# Fifteen Nanobody Mutants on a Fungal Thioesterase-Domain Protein

Our target was a thioesterase domain-containing protein from leotiomyceta, a large group of fungi, and the binder was a nanobody. Everything I say about binding was computed by a structure prediction model; none of it was measured at the bench. Residues are numbered sequentially along each chain.

Target: MRESIRLISATGPPSNQKVSCVFELTVTPNFSNRMGNMHGGAVALVFDMATTMCQAPVARQNYWEFGGVSRTLTVTYLRPVRMGMTIEIRCEVLQIGARLATIRGEFWDKADGRLLSVCEHNKVSIQFTGKAAL

Starting nanobody, our first template: QVQLQESGGGLVQPGGSLRLSCAASGSTFNIEYMGWYRQVPGKERELVATISRVGITIFADSARGRFTISRGNAKNTVYLQMNNLKPEDTAVYYCWSYSRGRYSENTWGQGTQVTVSS

A model of the two together, with the target as the first chain:
Amino acid sequence: MRESIRLISATGPPSNQKVSCVFELTVTPNFSNRMGNMHGGAVALVFDMATTMCQAPVARQNYWEFGGVSRTLTVTYLRPVRMGMTIEIRCEVLQIGARLATIRGEFWDKADGRLLSVCEHNKVSIQFTGKAAL
Amino acid sequence: QVQLQESGGGLVQPGGSLRLSCAASGSTFNIEYMGWYRQVPGKERELVATISRVGITIFADSARGRFTISRGNAKNTVYLQMNNLKPEDTAVYYCWSYSRGRYSENTWGQGTQVTVSS
């Protein structure tokens, strides 16, 4: 597979900065169906990767230390993502606390600035990995 | 759950190459993503490269064209080939994995130092 996604920027947590990332992808045939459109499943996979990468660095002792479970990953397909497009994948942690996180993802056509797809990824943290001896 | 063991770090001259390896053990069959982050003292960890179970990659802009990422045949080992190294690549490099199963989990390695200096 020759496809790669490029991280353009990332911002870190707290004080007055939001946790966000911008990635770039040029869509190749490996992502596309016979009609030249990015598969809906590939769109969802790229959103899952990008939103996960955006949120992952917040982990520290007693705070998302063991990650979480995806409660939902919802994708809304607004316009076709065509083979040969260069898209921006914009991710932002909209809300995060000790137990819940909501991450937004968006695909934007870099050439004309049109919104192509959106994603909401809701995660629930695992405070403990399981059984202490209790 | 998942344990990660990095190797391959060290001291190298500018323009040189290093290959980092990370082997995952434990509950590895649910690993979705493996990759590398790096950290310079006083800064946040930053993504270097990640590869999915199906081979889709993400690269930081600073690494594109110089670094490649791959997974071994069993998908439990990740490699980062770093070519044309620059002093700005000096950092601790952490292996990272994200697994899904009965619960999702981020796992970090302990890190391996890469130092690029003349």

## 1. Y33E, I56L, Y98D

The first mutant carried three changes: Y33E in CDR1, I56L in CDR2 and Y98D in CDR3. It was predicted to bind far more weakly, so the template stayed as it was. There, the binder's Tyr33 hydrogen-bonded to the target's Asp48 and lay against Met49 and Met53. Ile56 touched Phe31 and Met49, and Tyr98 touched Thr52. The mutant's binding pose was too uncertain to read new contacts from. One likely problem is charge, since Glu33 would put a second negative group near Asp48.

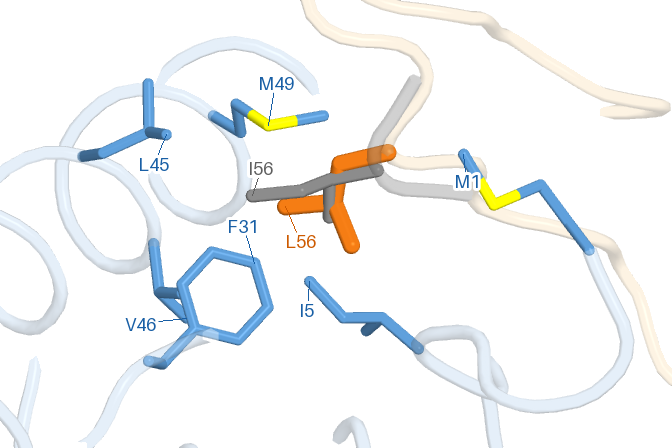
Close-up of I56L, with the old side chain in gray, the new one in orange and target residues, including Ile5, Phe31 and Met49, in blue. Only one of the repeated predictions is pictured each time, with dashes for its possible hydrogen bonds; some don't hold up in repeat predictions, and the text doesn't count them.

## 2. E105A

Next came a single change in CDR3, E105A. This mutant was predicted to bind more tightly, and it became the template. The binder's Glu105 had only grazed the target's Gly68, whereas Ala105 rested against Phe66. Nearby, Tyr98 gained a hydrogen bond to the backbone of Gly68, and Asn106 paired backbone to backbone with Phe66. Perhaps a small nonpolar side chain simply sat more easily beside Phe66 than a charged one that was making little use of its charge.

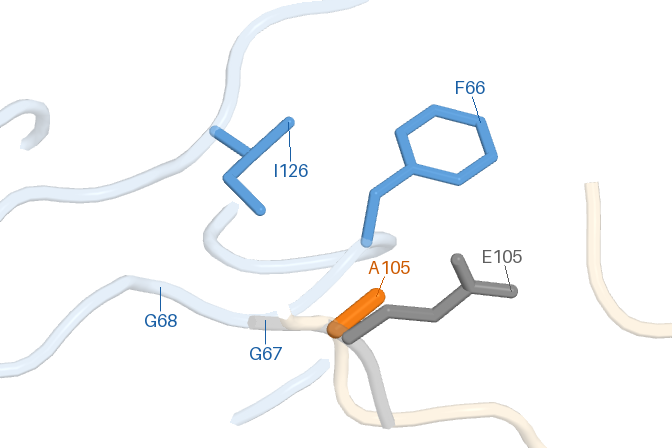
Close-up of E105A beside the target's Phe66, Gly67, Gly68 and Ile126.

## 3. S52F, I56L, A105G

Here two CDR2 changes, S52F and I56L, joined A105G in CDR3. The mutant was predicted to bind more weakly, and we kept the template. Phe52 held Ser52's contact with the target's Met49 and added Leu45. Leu56 kept Phe31 but exchanged Leu45 and Met49 for Glu3 and Ile5. Gly105 lost the contact with Phe66. Elsewhere, Tyr33 lost its hydrogen bond to Asp48, a plausible cost, though we can't say which change caused it.

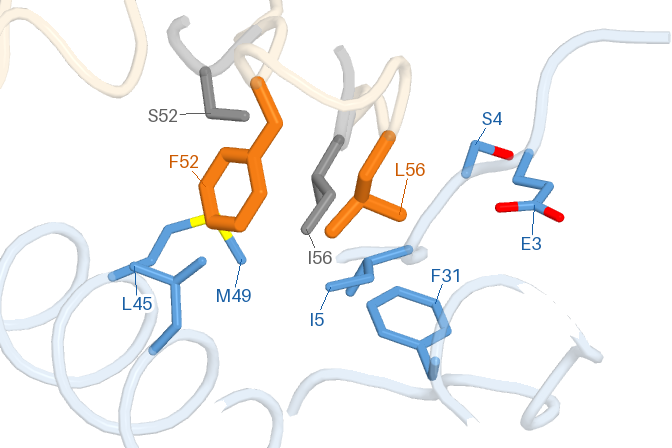
Close-up of S52F and I56L with the target's Glu3, Ile5, Phe31, Leu45 and Met49.

## 4. T50M, N106R

This mutant paired T50M in CDR2 with N106R in CDR3. It was predicted to bind far more weakly, and the template was unchanged. Met50 still touched the target's Met53, as Thr50 had. Arg106 kept the backbone pairing with Phe66 and even added a hydrogen bond to the backbone of Trp64. The visible losses lay elsewhere: Tyr33 came away from Thr52 and Met53, and Leu47 from Leu7. Longer side chains at 50 and 106 may have disturbed the fit, but the data don't separate them.

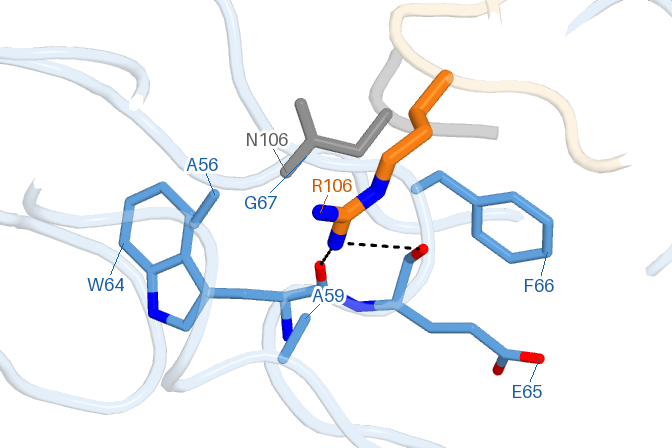
Close-up of N106R near the target's Ala56, Trp64, Glu65, Phe66 and Gly67.

## 5. T50Y, S104T

Position 50 changed again, this time as T50Y, alongside S104T in CDR3. The mutant was predicted to bind more weakly, so the template stood. Both new side chains kept their predecessors' partners on the target: Tyr50 touched Met53, and Thr104 touched Val69. The losses were at other binder positions. Asp61 no longer paired with the backbone of Leu7, Trp96 left Met53, and Asn106 lost its backbone pairing with Phe66. The bulk of Tyr50 is one possible cause.

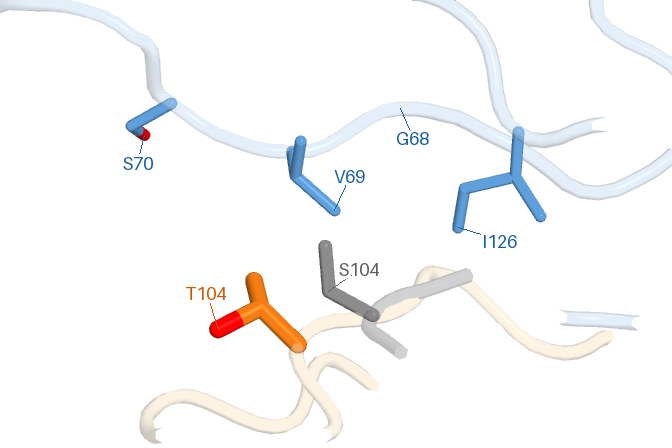
Close-up of S104T with the target's Gly68, Val69, Ser70 and Ile126.

## 6. S52A, Y98F, Y103V

Three changes came together: S52A in CDR2, with Y98F and Y103V in CDR3. The mutant was predicted to bind more tightly, and all three changes went into the new template. Ala52 kept the contact with the target's Met49. Phe98 stayed against Thr52 but gave up Tyr98's hydrogen bonds to Lys123 and the backbone of Gly68. Val103, like Tyr103, made no firm contact. Phe98 kept the aromatic ring without the hydroxyl, so those hydrogen bonds were probably not essential. Which change helped remains unknown.

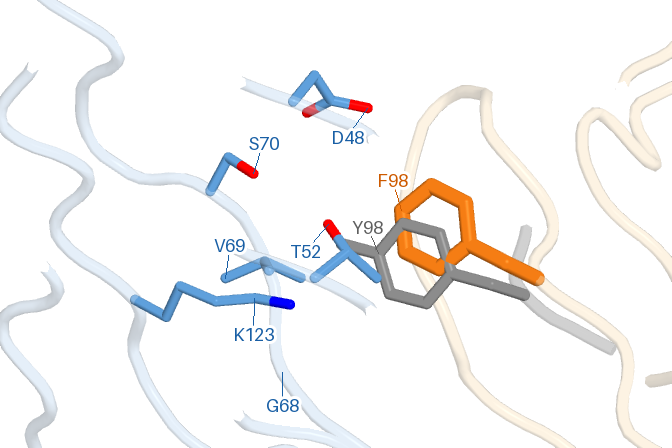
Close-up of Y98F with the target's Asp48, Thr52, Gly68 and Lys123.

## 7. Y33L, V54L, W96R

This mutant combined Y33L in CDR1, V54L in CDR2 and W96R in CDR3. It was predicted to bind far more weakly, and the template was retained. Leu33 lost the hydrogen bond to the target's Asp48 and most of the contact with Met49 and Met53. Arg96 gave up Trp96's contacts with Thr52, Met53 and Ala56, only brushing Glu65, Phe66 and Gly67. Position 54 was peripheral before and after. Replacing a large aromatic with a charged side chain beside Met53 and Ala56 seems a poor exchange.

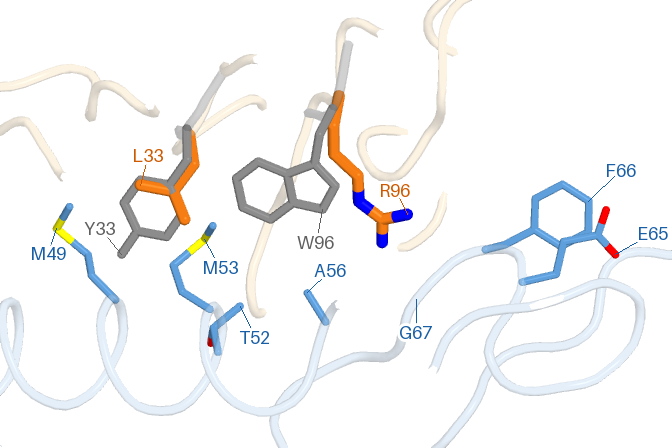
Close-up of Y33L and W96R with the target's Met49, Thr52, Met53, Ala56 and Phe66.

## 8. G55L

A single CDR2 change followed, G55L. The mutant was predicted to bind far more weakly, leaving the template in place. Gly55 had only grazed the target's Glu3, and Leu55 did the same. The contacts therefore don't explain the large drop. Glycine allows backbone shapes that leucine does not, so the loop itself may have suffered.

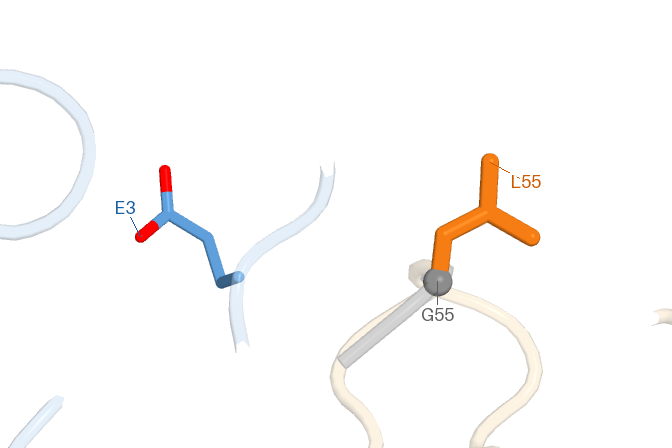
Close-up of G55L beside the target's Glu3.

## 9. I58L

Another lone CDR2 change was I58L. This mutant was predicted to bind more weakly, and the template held. Ile58 touched the target's Ile5, Phe23 and Met49, and Leu58 touched the same three. Glu44 even gained a salt bridge with Arg60, while Trp96 lost Thr52. Leucine is as greasy as isoleucine but branches differently, so the shape of the side chain may matter here.

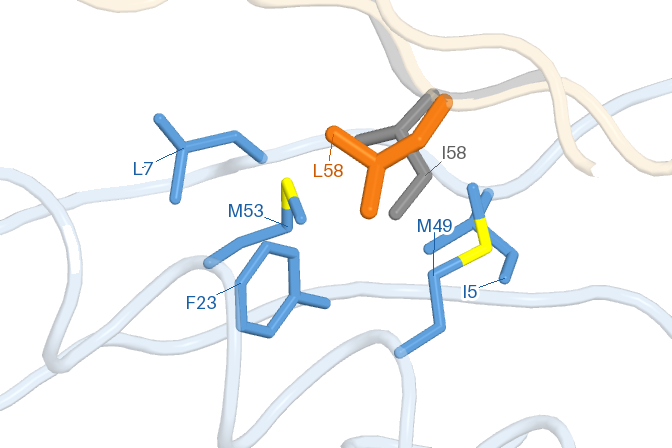
Close-up of I58L with the target's Ile5, Phe23, Met49 and Met53.

## 10. I58Y, V103P

Position 58 was changed once more, as I58Y, together with V103P in CDR3. The mutant was predicted to bind far more weakly, and we kept the template. Tyr58 retained Ile5, Phe23 and Met49 on the target and added Met53. Pro103 gained contact with Ile126. More contact came with a worse prediction, and the contacts offer no explanation.

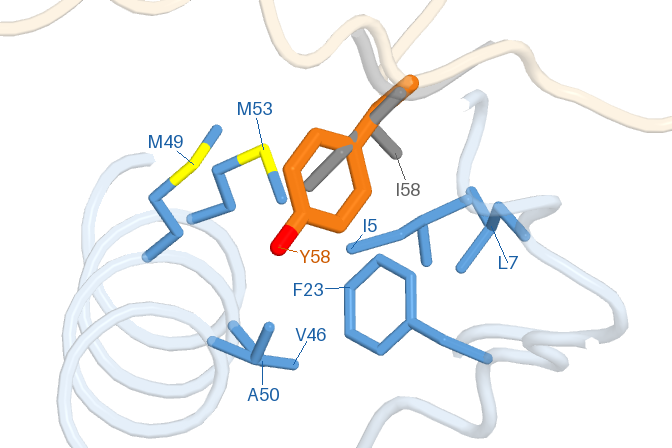
Close-up of I58Y with the target's Ile5, Phe23, Met49 and Met53.

## 11. I56T

Now I56T stood alone in CDR2. The mutant was predicted to bind about as tightly as the template, which we left unchanged. Ile56 had touched the target's Ile5, Phe31 and Met49; Thr56 kept only Met49. The smaller, more polar side chain cost contacts but little predicted affinity, which suggests that this position is forgiving.

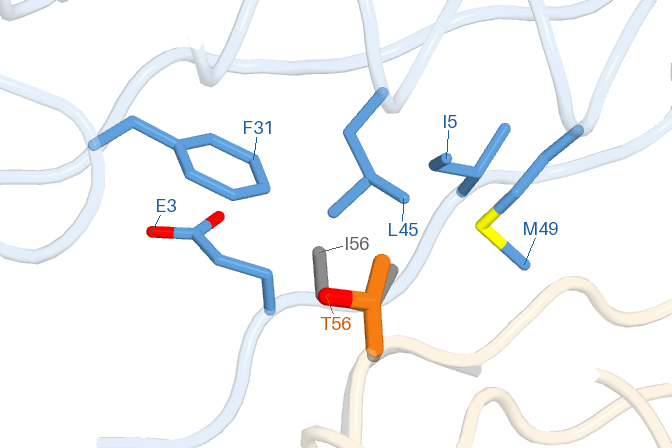
Close-up of I56T with the target's Ile5, Phe31, Leu45 and Met49.

## 12. A105E, N106H

Two neighboring CDR3 changes came next, A105E and N106H. The mutant was predicted to bind more tightly and became the template. Ala105 had barely reached the target. Glu105 now formed a salt bridge with Lys123, hydrogen bonds to Ser70 and backbone pairings with Phe66 and Gly68. His106 kept Asn106's pairing with Phe66 and added contact with Ala56. Opposite charges probably helped at 105, yet Glu105 had done little in the starting design, so its surroundings evidently matter.

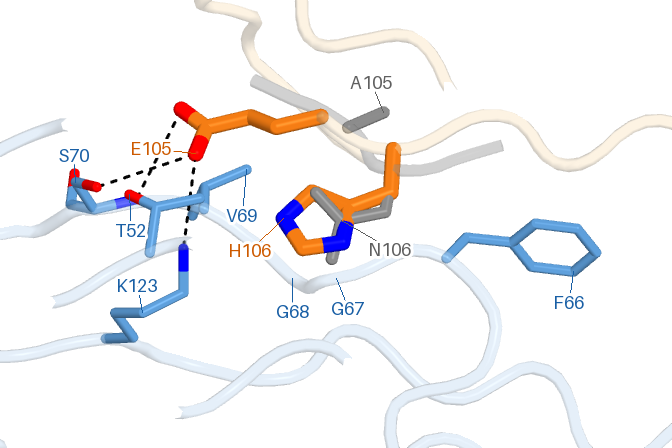
Close-up of A105E and N106H with the target's Phe66, Gly68, Ser70 and Lys123.

## 13. Y33M, F98T, H106L

This mutant joined Y33M in CDR1 to F98T and H106L in CDR3. It was predicted to bind far more weakly, so the template remained. Met33 still touched the target's Met49 and Met53 but lost the hydrogen bond to Asp48. Thr98 lost Phe98's contact with Thr52. Leu106 kept its backbone pairing with Phe66 but left Ala56. Methionine can fill greasy space, but its side chain can't replace tyrosine's hydrogen bond, a likely part of the loss.

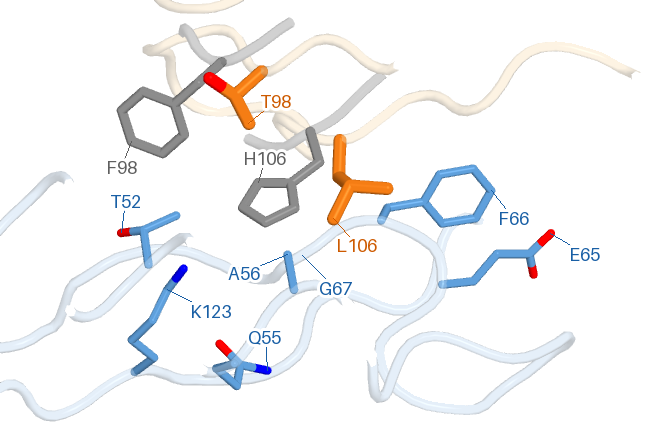
Close-up of F98T and H106L with the target's Thr52, Ala56, Phe66 and Gly67.

## 14. I51T, R100Q, S104A

I51T in CDR2 was combined with R100Q and S104A in CDR3. The mutant was predicted to bind far more weakly, and the template stayed. Thr51 lost Ile51's contact with the target's Arg2. Gln100 lost both the salt bridge with Asp48 and a hydrogen bond to Ser70, while Ala104 moved from Phe66 to Val69. Glutamine is neutral and can't replace arginine's charge opposite Asp48, which may account for much of the drop.

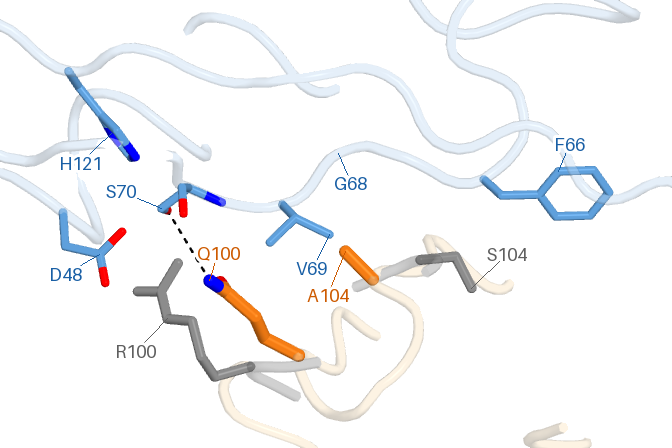
Close-up of R100Q and S104A with the target's Asp48, Phe66, Val69 and Ser70.

## 15. E105W

The last mutant had one change, E105W in CDR3. It was predicted to bind far more weakly and was not carried forward. Trp105 touched the target's Phe66 but lost the salt bridge with Lys123, the hydrogen bonds to Ser70 and the backbone pairings with Phe66 and Gly68. An uncharged aromatic could not replace the attraction between Glu105 and Lys123, a probable reason for the fall.

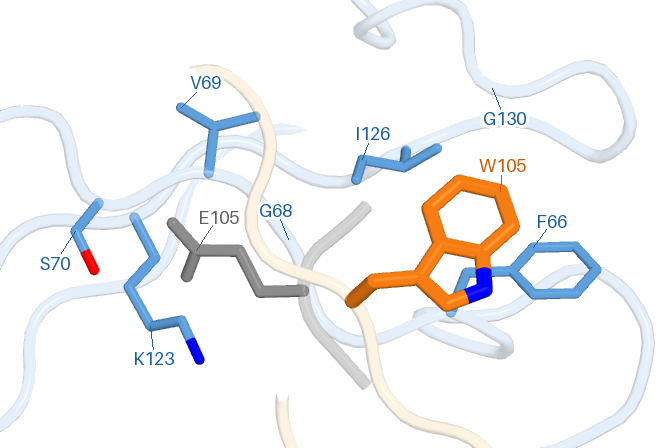
Close-up of E105W with the target's Phe66, Gly68, Ser70 and Lys123.

## The final design

The best design was the mutant with A105E and N106H, predicted to bind far more tightly than the start. It differs from the start by S52A, Y98F, Y103V and N106H; position 105 had returned to glutamate.

Final nanobody: QVQLQESGGGLVQPGGSLRLSCAASGSTFNIEYMGWYRQVPGKERELVATIARVGITIFADSARGRFTISRGNAKNTVYLQMNNLKPEDTAVYYCWSFSRGRVSEHTWGQGTQVTVSS

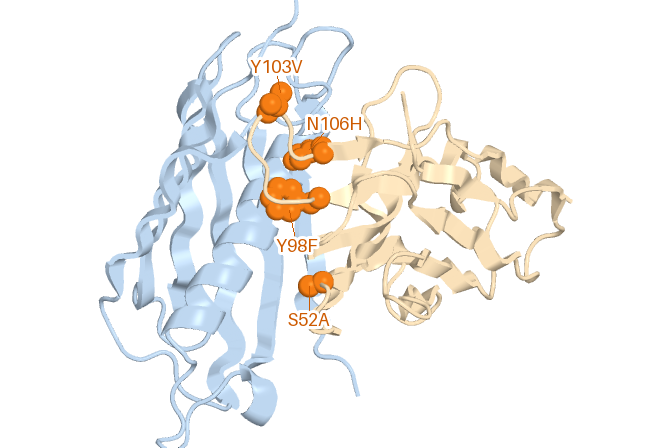
The whole final complex, with the target in pale blue, the binder in pale orange and the side chains that differ from the start as orange spheres.

## What this target wants from a binder

The predictions favor a tyrosine at 33, able to hydrogen-bond to Asp48 while covering Met49 and Met53. Glutamate, leucine and methionine all did badly there, though always alongside other changes. They also favor arginine at 100, opposite Asp48, and a large aromatic at 96, with the same caution.

Position 58 favors isoleucine: leucine alone was worse, and tyrosine failed in company. Glycine at 55 looks worth keeping, even though it hardly touches the target. Position 56 is more tolerant, since threonine alone changed little.

At 98, phenylalanine served well in a successful combination, while aspartate and threonine appeared only in failed ones. At 105, glutamate is favored when it can reach Lys123 and Ser70, as it did with His106 beside it; tryptophan is best avoided. Larger side chains at 50 appeared only in weaker mutants.

The broader lesson is that counting contacts is not enough. Here the predictions favor matched charges, a well-fitted greasy center and an undisturbed CDR2 loop.